The target is an exonuclease domain-containing protein from Bacillota: MVKIFMDLEMNPISKNFNIDRNLCRNEVIQIGAVALDDNSSFIGEYEQMVKPQFSIAVASKVFHLTGITSDMVRNGLSFEKAMNDFSNWCDRISGNNPYEIYAWSDNDLIQLQQEMLIKELTYFFDMQFMNVWTDFQYIFCNLLGINAVLSLDKAVQALDMNFTGSQHSALSDAMNTAKLYLMVQNKEAFDKVMQPIKEMMEPSEPIGTQLGSVFNLEMFDFNDN

The starting binder is a nanobody (VHH): QVQLQESGGGLVQAGGSLRLSCAASGNISIYAVFGWYRQAPGKERELVAGIGFLGRAYYADSVKGRFTISRDNAKNTVYLQMNSLKPEDTAVYYCAVRNIPLGPGLTFYRYWGQGTQVTVSS

Predicted structure:
């Protein structure tokens, strides 16, 4: 089964628009994805700029984190066209067979759901690409035996992996998620690399795990999303 | 929590019409997305029509132009007007609602009605 690893970059909705910001605060401005085949070989990649509907410009914080400029998004596809284009890419790279989508966290799926809802694009909710998601951050942190939320950057650093391309690009982050996935498939090698890190992270309380309680390890920063 | 009650099914001649109704009760979000689905014997359940909270509808290709979905937000009720019915439309029809929660994981949970039988005789 083909496995697709994806990431989104986002820009805040401008206050100038009459949008229920309690429902949706951001818009997608970049999609990045990579695909692995049944043999865990990279078989393709996807990158698409997306033109926001409810903002005037790319926010300064977003530009500094991602390098995405207002000119770049201005030339992007509309959100609807970008979602259909991505769905078509998923179907093509999988040979019209079932596939799985992995993202570092639930945030990307939640973003798509909220943005599709405020834009009245709910027909996407019944499409395959919206219904095959896996939160890989949750899986990865469970393998470490920690309750902390770990950013992609910190996960890559913890495993002493080289970053692919520019940090905070959607394609680079998708590739790094795929590399972390491949690392954890070799459990023996993963456990060997992670043994010293697990010892430094100290196990959380063994009984009565608190879902809202997260250890903040000074050696690792939380994802600030 | 959420309950769905379908009505309006039955037996009809080919070329005829039926109107299905689905009354929703319980804790329904104002952003809820409603849909009609159908399942024929030995087949998987398939989308027929859906409608967002602002009234934008979408349809499966097999029913486009013949079926119309609508909603009454004051009554939390969704309708499916089925015209020009064909024997191929014979199925159990299900109402569904995606009650849009704010939460982690699989936050996109879909609630189902019990179904109503539609039979189109040739």
């Amino acid at each position: 089964m083909v496995k697709i690893f994806m990431d989104l970059e986002m820009n805040p909705i401008s206050k100038n628009f009459n949008i229920d910001r309690n429902l949706c605060r951001n818009e997608v401005i970049q999609i990045g994805a990579v695909a692995l085949d049944d043999n865990s070989s990279f078989i393709g990649e996807y990158e698409q700029m997306v033109k926001p509907q409810f903002s005037i410009a790319v926010a300064s914080k977003v530009f500094h984190l991602t390098g995405i400029t207002s000119d770049m998004v201005r030339n992007g596809l509309s959100f609807e066209k970008a979602m259909n284009d991505f769905s078509n890419w998923c179907d093509r790279i999988s040979g019209n067979n079932p596939y799985e989508i992995y993202a570092w966290s639930d945030n990307d799926l939640i973003q798509l759901q909220q943005e599709m809802l405020i834009k009245e694009l709910t027909y996407f909710f019944d499409m395959q690409f919206m219904n095959v998601w896996t939160d890989f951050q949750y899986i990865f942190c469970n393998l470490l035996g920690i309750n902390a939320v770990l950013s992609l950057d910190k996960a890559v650093q913890a495993l002493d992996m080289n970053f692919t391309g520019s940090q905070h690009s959607a394609l680079s982050d998708a590739m790094n998620t795929a590399k972390l996935y491949l690392m954890v498939q070799n459990k023996e090698a993963f456990d060997k690399v992670m043994q010293p890190i697990k010892e430094m992270m100290e196990p959380s309380e063994p009984i009565g795990t608190q879902l809202g309680s997260v250890f903040n390890l000074e050696m690792f920063d939380f994802n600030d999303n | 929590q959420v309950q769905l009650q379908e009505s309006g099914g039955g037996l009809v001649q080919a070329g005829g019409s039926l109107r299905l109704s689905c009354a929703a009760s319980g804790n329904i979000s104002i952003y809820a997305v409603f849909g009609w689905y159908r399942q024929a014997p030995g087949k998987e359940r398939e989308l027929v029509a859906g409608i967002g909270f602002l009234g934008r509808a979408y349809y499966a290709d097999s029913v486009k132009g013949r079926f119309t979905i609508s909603r009454d937000n004051a009554k939390n009720t969704v309708y499916l007007q089925m015209n020009s019915l064909k024997p191929e439309d014979t199925a159990v029809y299900y109402c569904a609602v995606r009650n849009i929660p704010l939460g982690p994981g699989l936050t996109f949970y879909r609630y189902w009605g019990q179904g109503t039988q539609v039979t189109v005789s040739s």

Residues are numbered sequentially along each chain. The site is a mostly helical stretch of the target from Gln113 to Asp126, plus a loop carrying Asp20 and Leu23. It mixes hydrophobic side chains (Leu23, Leu117, Phe125) with acidic ones (Asp20, Glu120, Asp126), and the nanobody meets it with all three CDR loops and part of its framework.

Each round mutates the current lead, the best binder so far, and is judged against it. All structures and outcomes here are computed predictions, untested by experiment.

Q: Which direction does predicted binding move with Arg110→Gln?

A: Downward, so the starting design remains the lead. Arg110, in CDR3, forms a salt bridge with the target's Asp126. Glutamine is polar but neutral, and the variant cannot be placed reliably on the target. The positive charge probably matters here.

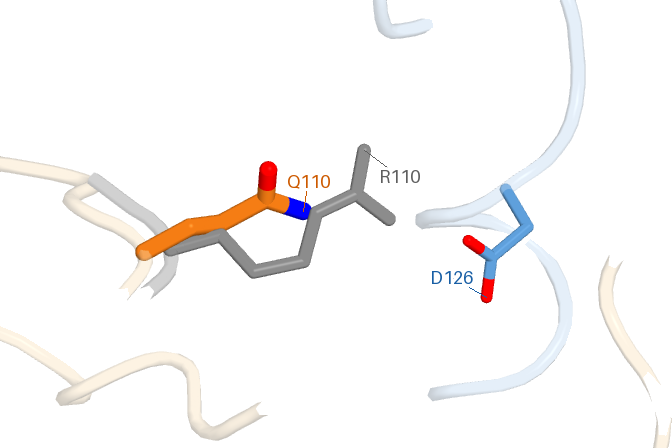
Arg110→Gln is laid onto the earlier pose, with the old side chain gray, the new one orange and the target's Asp126 blue. These views use one predicted model apiece and draw its polar contacts as dashes; the text follows the consensus of the predictions, so the two can differ.

Q: Can Phe108→Val be regarded as beneficial for predicted engagement of the target?

A: No, it is detrimental and is dropped. Phe108, in CDR3, rests against the target's Gln113 and Phe125. The variant's pose is uncertain, but valine is probably too short to cover the same surface.

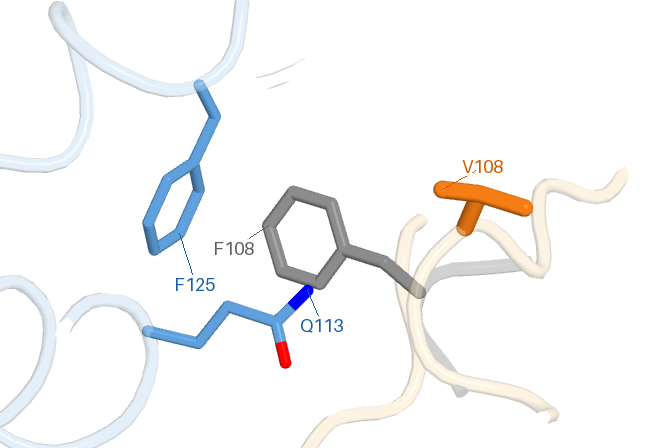
Phe108→Val is laid onto the earlier pose beside target Gln113 and Phe125.

Q: Would you expect Leu54→Ile + Tyr58→Phe to loosen this binder's hold on the target?

A: Yes, the modelled hold loosens, and neither CDR2 mutation is kept. Leu54 lies against the target's Glu120, while Tyr58 contacts target Thr122 and Tyr123 and hydrogen-bonds to Asp126. The variant has no dependable pose. Losing the tyrosine hydroxyl is a plausible cause, but cannot be separated from isoleucine's different branching.

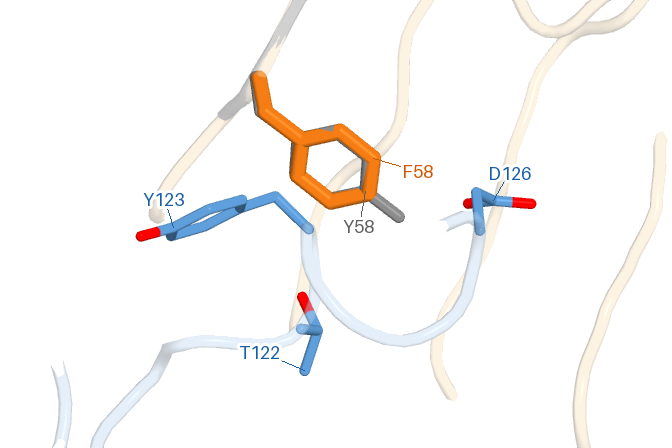
Tyr58→Phe is laid onto the earlier pose beside target Thr122, Tyr123 and Asp126.

Q: Which direction does predicted binding move with Tyr31→Phe?

A: Downward, so tyrosine stays. In CDR1, Tyr31 hydrogen-bonds to the target's Asp20 and leans on its Leu23 and Leu117. Phenylalanine lacks only the hydroxyl, yet no clear binding mode emerges, which suggests that the bond to Asp20 helps anchor the loop.

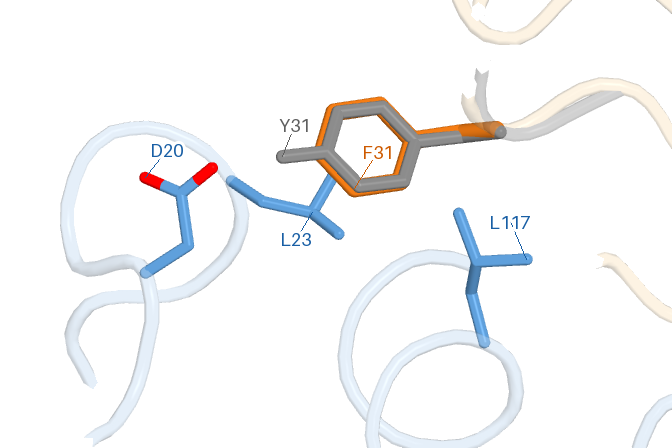
Tyr31→Phe is laid onto the earlier pose beside target Asp20, Leu23 and Leu117.

Q: Can Phe108→Tyr be regarded as beneficial for predicted engagement?

A: No, it is detrimental, and the lead stands. This adds a hydroxyl to the CDR3 ring that meets target Gln113 and Phe125, and the pose becomes unreliable. Since valine also fares worse, the position seems to prefer a side chain both large and nonpolar.

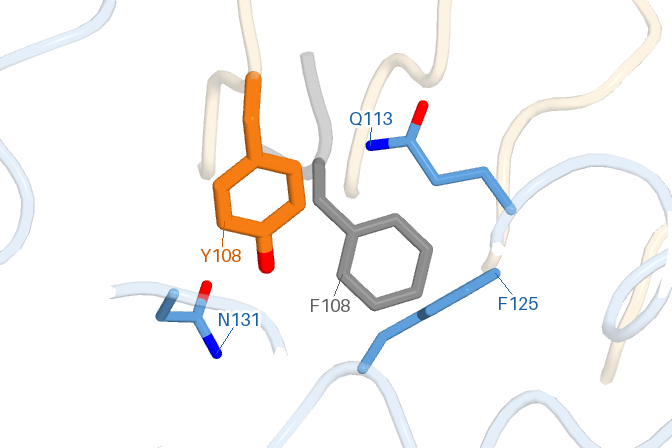
Phe108→Tyr is shown with target Gln113, Phe125 and Asn131.

Q: Would you expect Arg98→Ser to loosen the binder's hold?

A: Yes, it is predicted to loosen, so arginine stays. Arg98, in CDR3, lies along the target's Phe125, hydrogen-bonds to that residue's backbone and forms a salt bridge with Asp126. Small, neutral serine probably cannot fill these roles, and the variant finds no convincing placement.

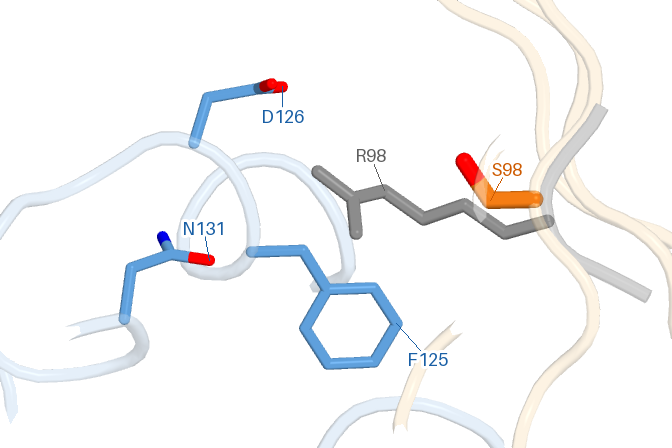
Arg98→Ser is shown with target Phe125, Asp126 and Asn131.

Q: Which direction does predicted binding move with Leu54→Arg + Leu106→Val?

A: Upward, and both mutations enter the lead. In CDR2, Arg54 keeps leucine's packing against the target's Glu120 and adds a salt bridge to it. In CDR3, Leu106 has no steady contact, whereas Val106 grazes target Ile110 and Gln113. Charge pairing is an appealing explanation, but neither mutation is tested alone.

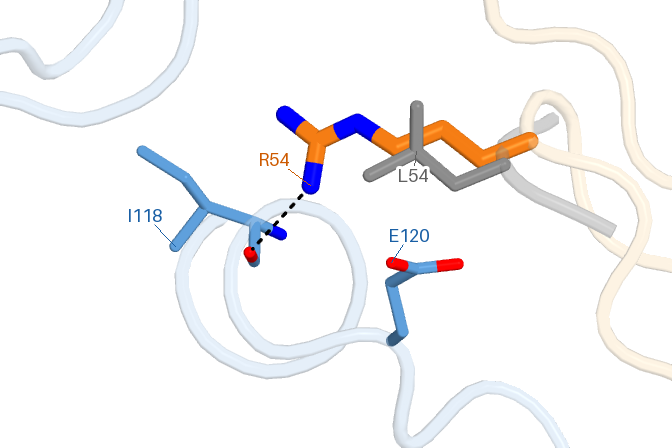
Leu54→Arg is shown with target Ile118 and Glu120.

Q: Can Pro104→Arg be regarded as beneficial for predicted engagement?

A: Yes, it is beneficial and is carried forward. Pro104, in CDR3, makes no lasting contact. The longer arginine reaches Asn225 at the end of the target chain, touching it and forming a hydrogen bond. That reach may explain the gain, though removing proline could also free the loop.

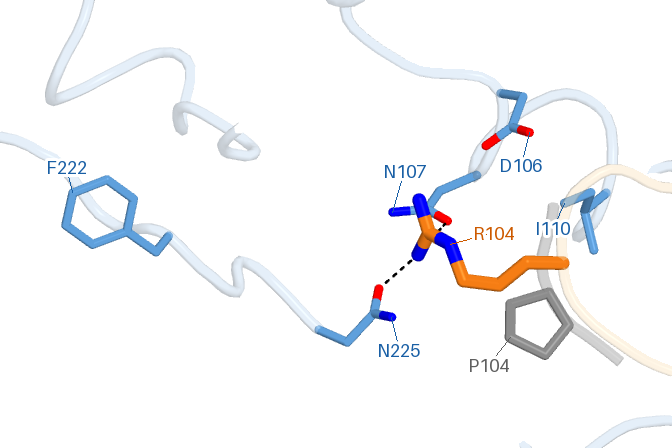
Pro104→Arg is shown with target Asp106, Asn107, Ile110, Phe222 and Asn225.

Q: Would you expect Phe53→Thr to loosen the binder's hold?

A: Yes, the predicted hold loosens greatly, and the mutation is discarded. In the current lead, Phe53 of CDR2 sits against the target's Leu23 and Leu117. Threonine only brushes target Leu117 and Glu120, and the binder shifts. The leucine patch appears to need a broad hydrophobic partner.

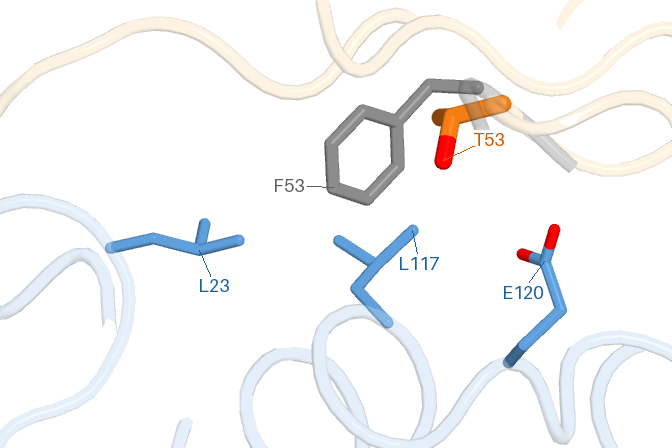
Phe53→Thr is shown with target Leu23, Leu117 and Glu120.

Q: Which direction does predicted binding move with Arg98→Leu + Leu102→Val?

A: Downward, so neither CDR3 mutation is kept. Leu98 still touches the target's Phe125 but loses arginine's backbone hydrogen bond and its salt bridge to Asp126. Val102 gives up leucine's contacts with target Asn22 and Leu23.

The pose moves, and binder Leu47 and Tyr58 lose their contacts with target Asp126, Tyr58 also leaving Thr122. Binder Tyr31, Arg54 and Arg56 gain interactions with target Asp20, Glu120 and Lys119, respectively, which apparently do not compensate. Either mutation could be responsible.

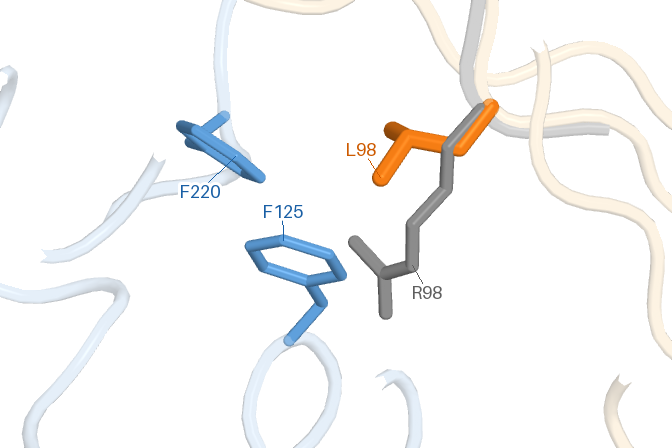
Arg98→Leu is shown with target Phe125 and Phe220, the old binder laid onto the new pose.

Q: Can Gly103→Leu be regarded as beneficial for predicted engagement?

A: No, it is detrimental, and glycine stays. Neither residue at this CDR3 position holds a steady target contact, so direct contacts do not explain the result. The binder's Val106 does lose touch with target Ile110, hinting that the loop relies on glycine's flexibility.

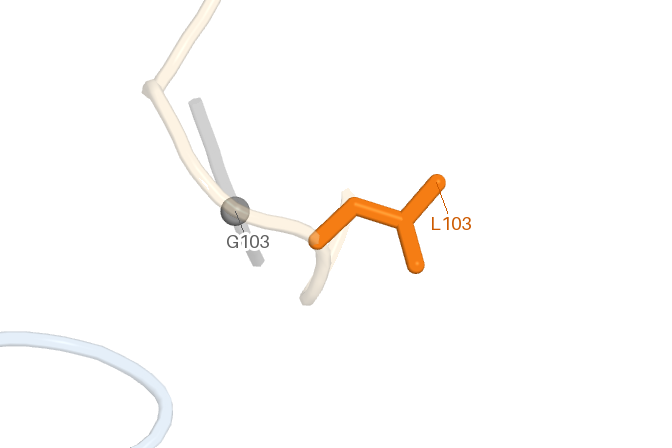
Gly103→Leu is shown with the old binder laid onto the new pose and no target residue close enough to draw.

Q: Would you expect Gly52→Tyr to loosen the binder's hold?

A: Yes, the modelled hold loosens sharply, and the lead is unchanged. Gly52, in CDR2, lightly touches the target's Thr122. There may be no room for a bulky ring here, although the variant's pose is too uncertain to confirm a clash.

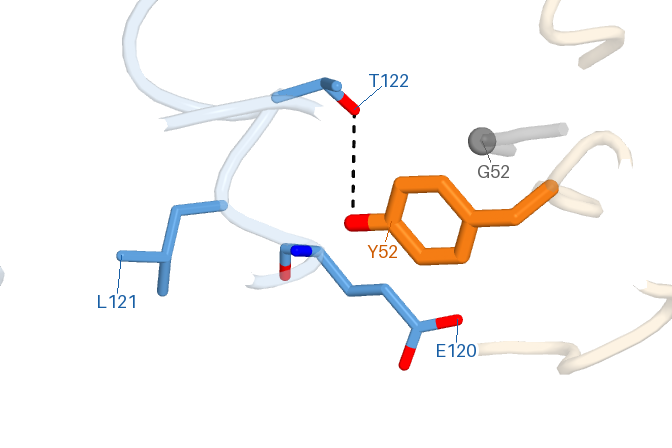
Gly52→Tyr is shown with target Glu120, Leu121 and Thr122.

Q: Which direction does predicted binding move with Arg98→Phe?

A: Steeply downward, so arginine is retained. The ring preserves this CDR3 position's contact with target Phe125, but neither the backbone hydrogen bond nor the salt bridge to Asp126. The binder shifts: its Arg110 picks up a bond to the Phe125 backbone, while its Tyr58 loses the bond to Asp126. Hydrophobic contact alone seems a poor substitute for arginine's polar interactions.

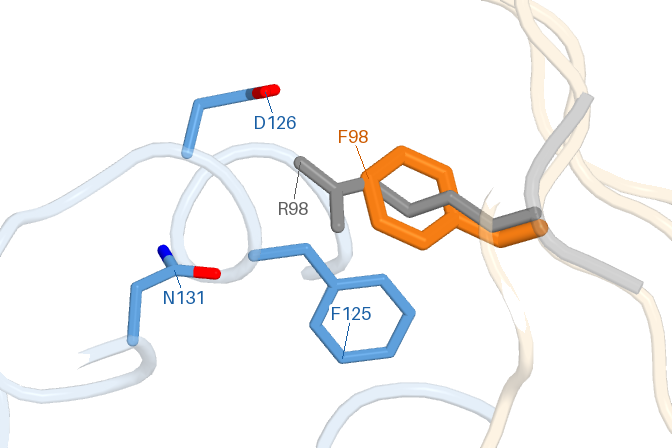
Arg98→Phe is shown with target Phe125, Asp126 and Asn131.

Q: Can Phe53→Tyr be regarded as beneficial for predicted engagement?

A: Yes, it is beneficial and joins the lead. Like phenylalanine, Tyr53 lays a CDR2 ring against target Leu23 and Leu117, keeping the packing that threonine loses. No new hydrogen bond appears, and binder Val106 loses contact with target Ile110, so the contacts leave the gain unexplained.

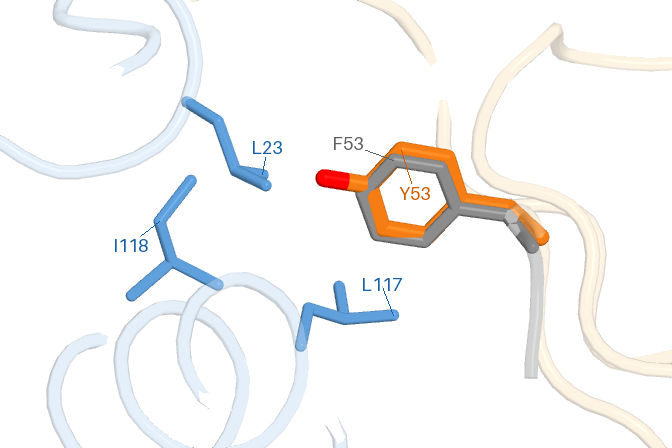
Phe53→Tyr is shown with target Leu23, Leu117 and Ile118.

Q: Would you expect Tyr31→Leu + Val33→Ala to loosen the binder's hold?

A: Yes, it is predicted to loosen greatly, and both CDR1 mutations are dropped. In the current lead, Tyr31 hydrogen-bonds to target Asp20 and nestles against it and Leu23, while Val33 meets target Thr122 and Phe125. Both replacements are smaller and leucine has no hydroxyl, but with no trustworthy pose and a double mutation, the cause is unresolved.

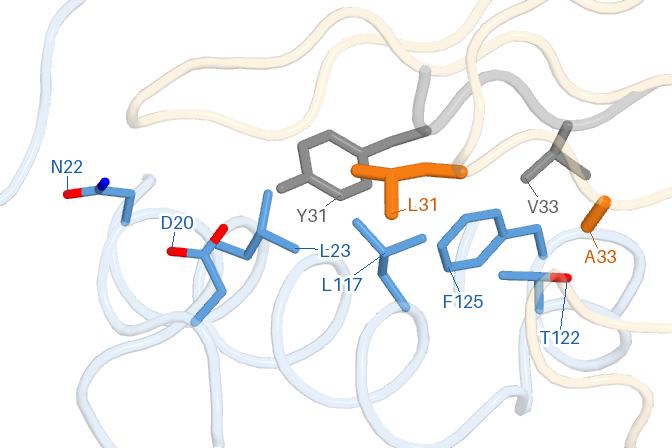
Tyr31→Leu + Val33→Ala is shown with target Asp20, Asn22, Leu23, Leu117, Thr122 and Phe125.

Q: Which direction does predicted binding move with Tyr31→Leu + Arg98→Leu?

A: Far downward, and the lead stands. Leucine side chains can supply neither the CDR1 hydrogen bond to target Asp20 nor the polar CDR3 links to target Phe125 and Asp126. No reliable pose emerges, plausibly because separate anchors are weakened together.

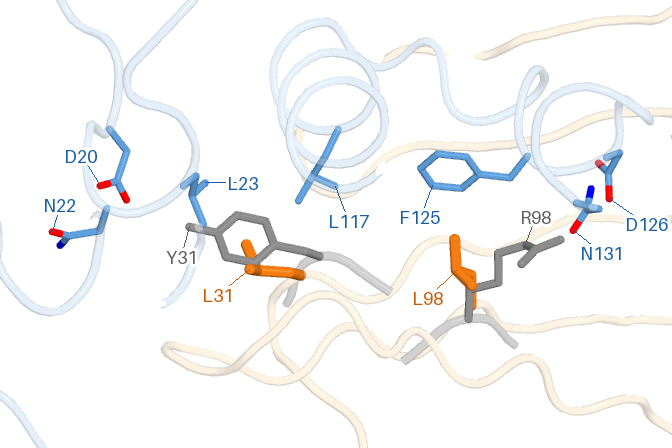
Tyr31→Leu + Arg98→Leu is shown with target residues including Asp20, Leu23, Phe125 and Asp126.

Q: Can Tyr31→Leu alone be regarded as beneficial for predicted engagement?

A: No, it is strongly detrimental and is not kept. CDR1 loses the ring and hydroxyl that engage target Leu23 and Asp20, and the binder's placement becomes uncertain. This mutation could therefore account for the large losses in the two preceding rounds, though that does not make its partners harmless.

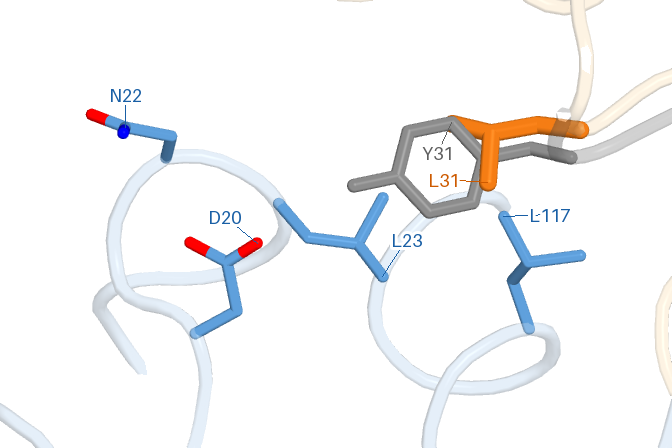
Tyr31→Leu is shown with target Asp20, Asn22, Leu23 and Leu117.

The best design overall carries Phe53→Tyr + Leu54→Arg + Pro104→Arg + Leu106→Val. It is predicted to bind far better than the start, and its interface is modelled with moderate confidence.

Its sequence is: QVQLQESGGGLVQAGGSLRLSCAASGNISIYAVFGWYRQAPGKERELVAGIGYRGRAYYADSVKGRFTISRDNAKNTVYLQMNSLKPEDTAVYYCAVRNIPLGRGVTFYRYWGQGTQVTVSS

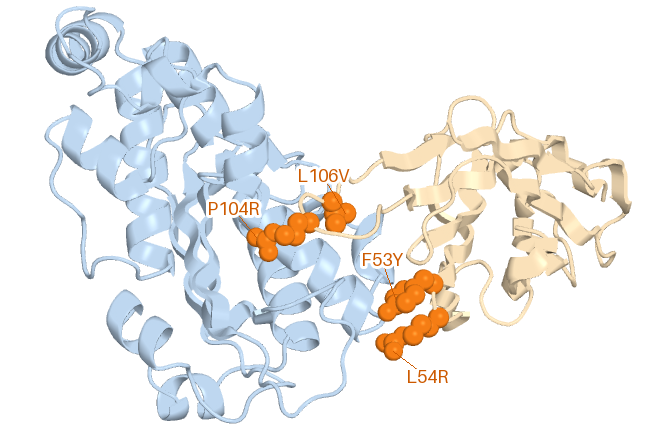
The final complex shows the target in pale blue and the binder in pale orange, with side chains that differ from the start as orange spheres.

The predictions favor a binder that gives the target's acidic residues charged or hydrogen-bonding partners. Target Asp126 is met by Arg98 and Arg110, supported by Tyr58 and framework Tyr37. Target Asp20 calls for tyrosine at binder position 31, and target Glu120 pairs with Arg54, whose benefit is seen only alongside Val106. Arginine is also favored at binder position 104, although its contact with target Asn225 does not persist in the final model.

On the hydrophobic surfaces, the predictions favor aromatic rings: Tyr53 against target Leu23 and Leu117, and Phe108 against target Phe125. They advise against removing the binder's charge at 98 or 110, shrinking its rings at 31, 53 or 108, and putting bulky residues in place of Gly52 or Gly103. Even a hydroxyl must be judged by position, since it is favored at 31 and 53 but disfavored at 108.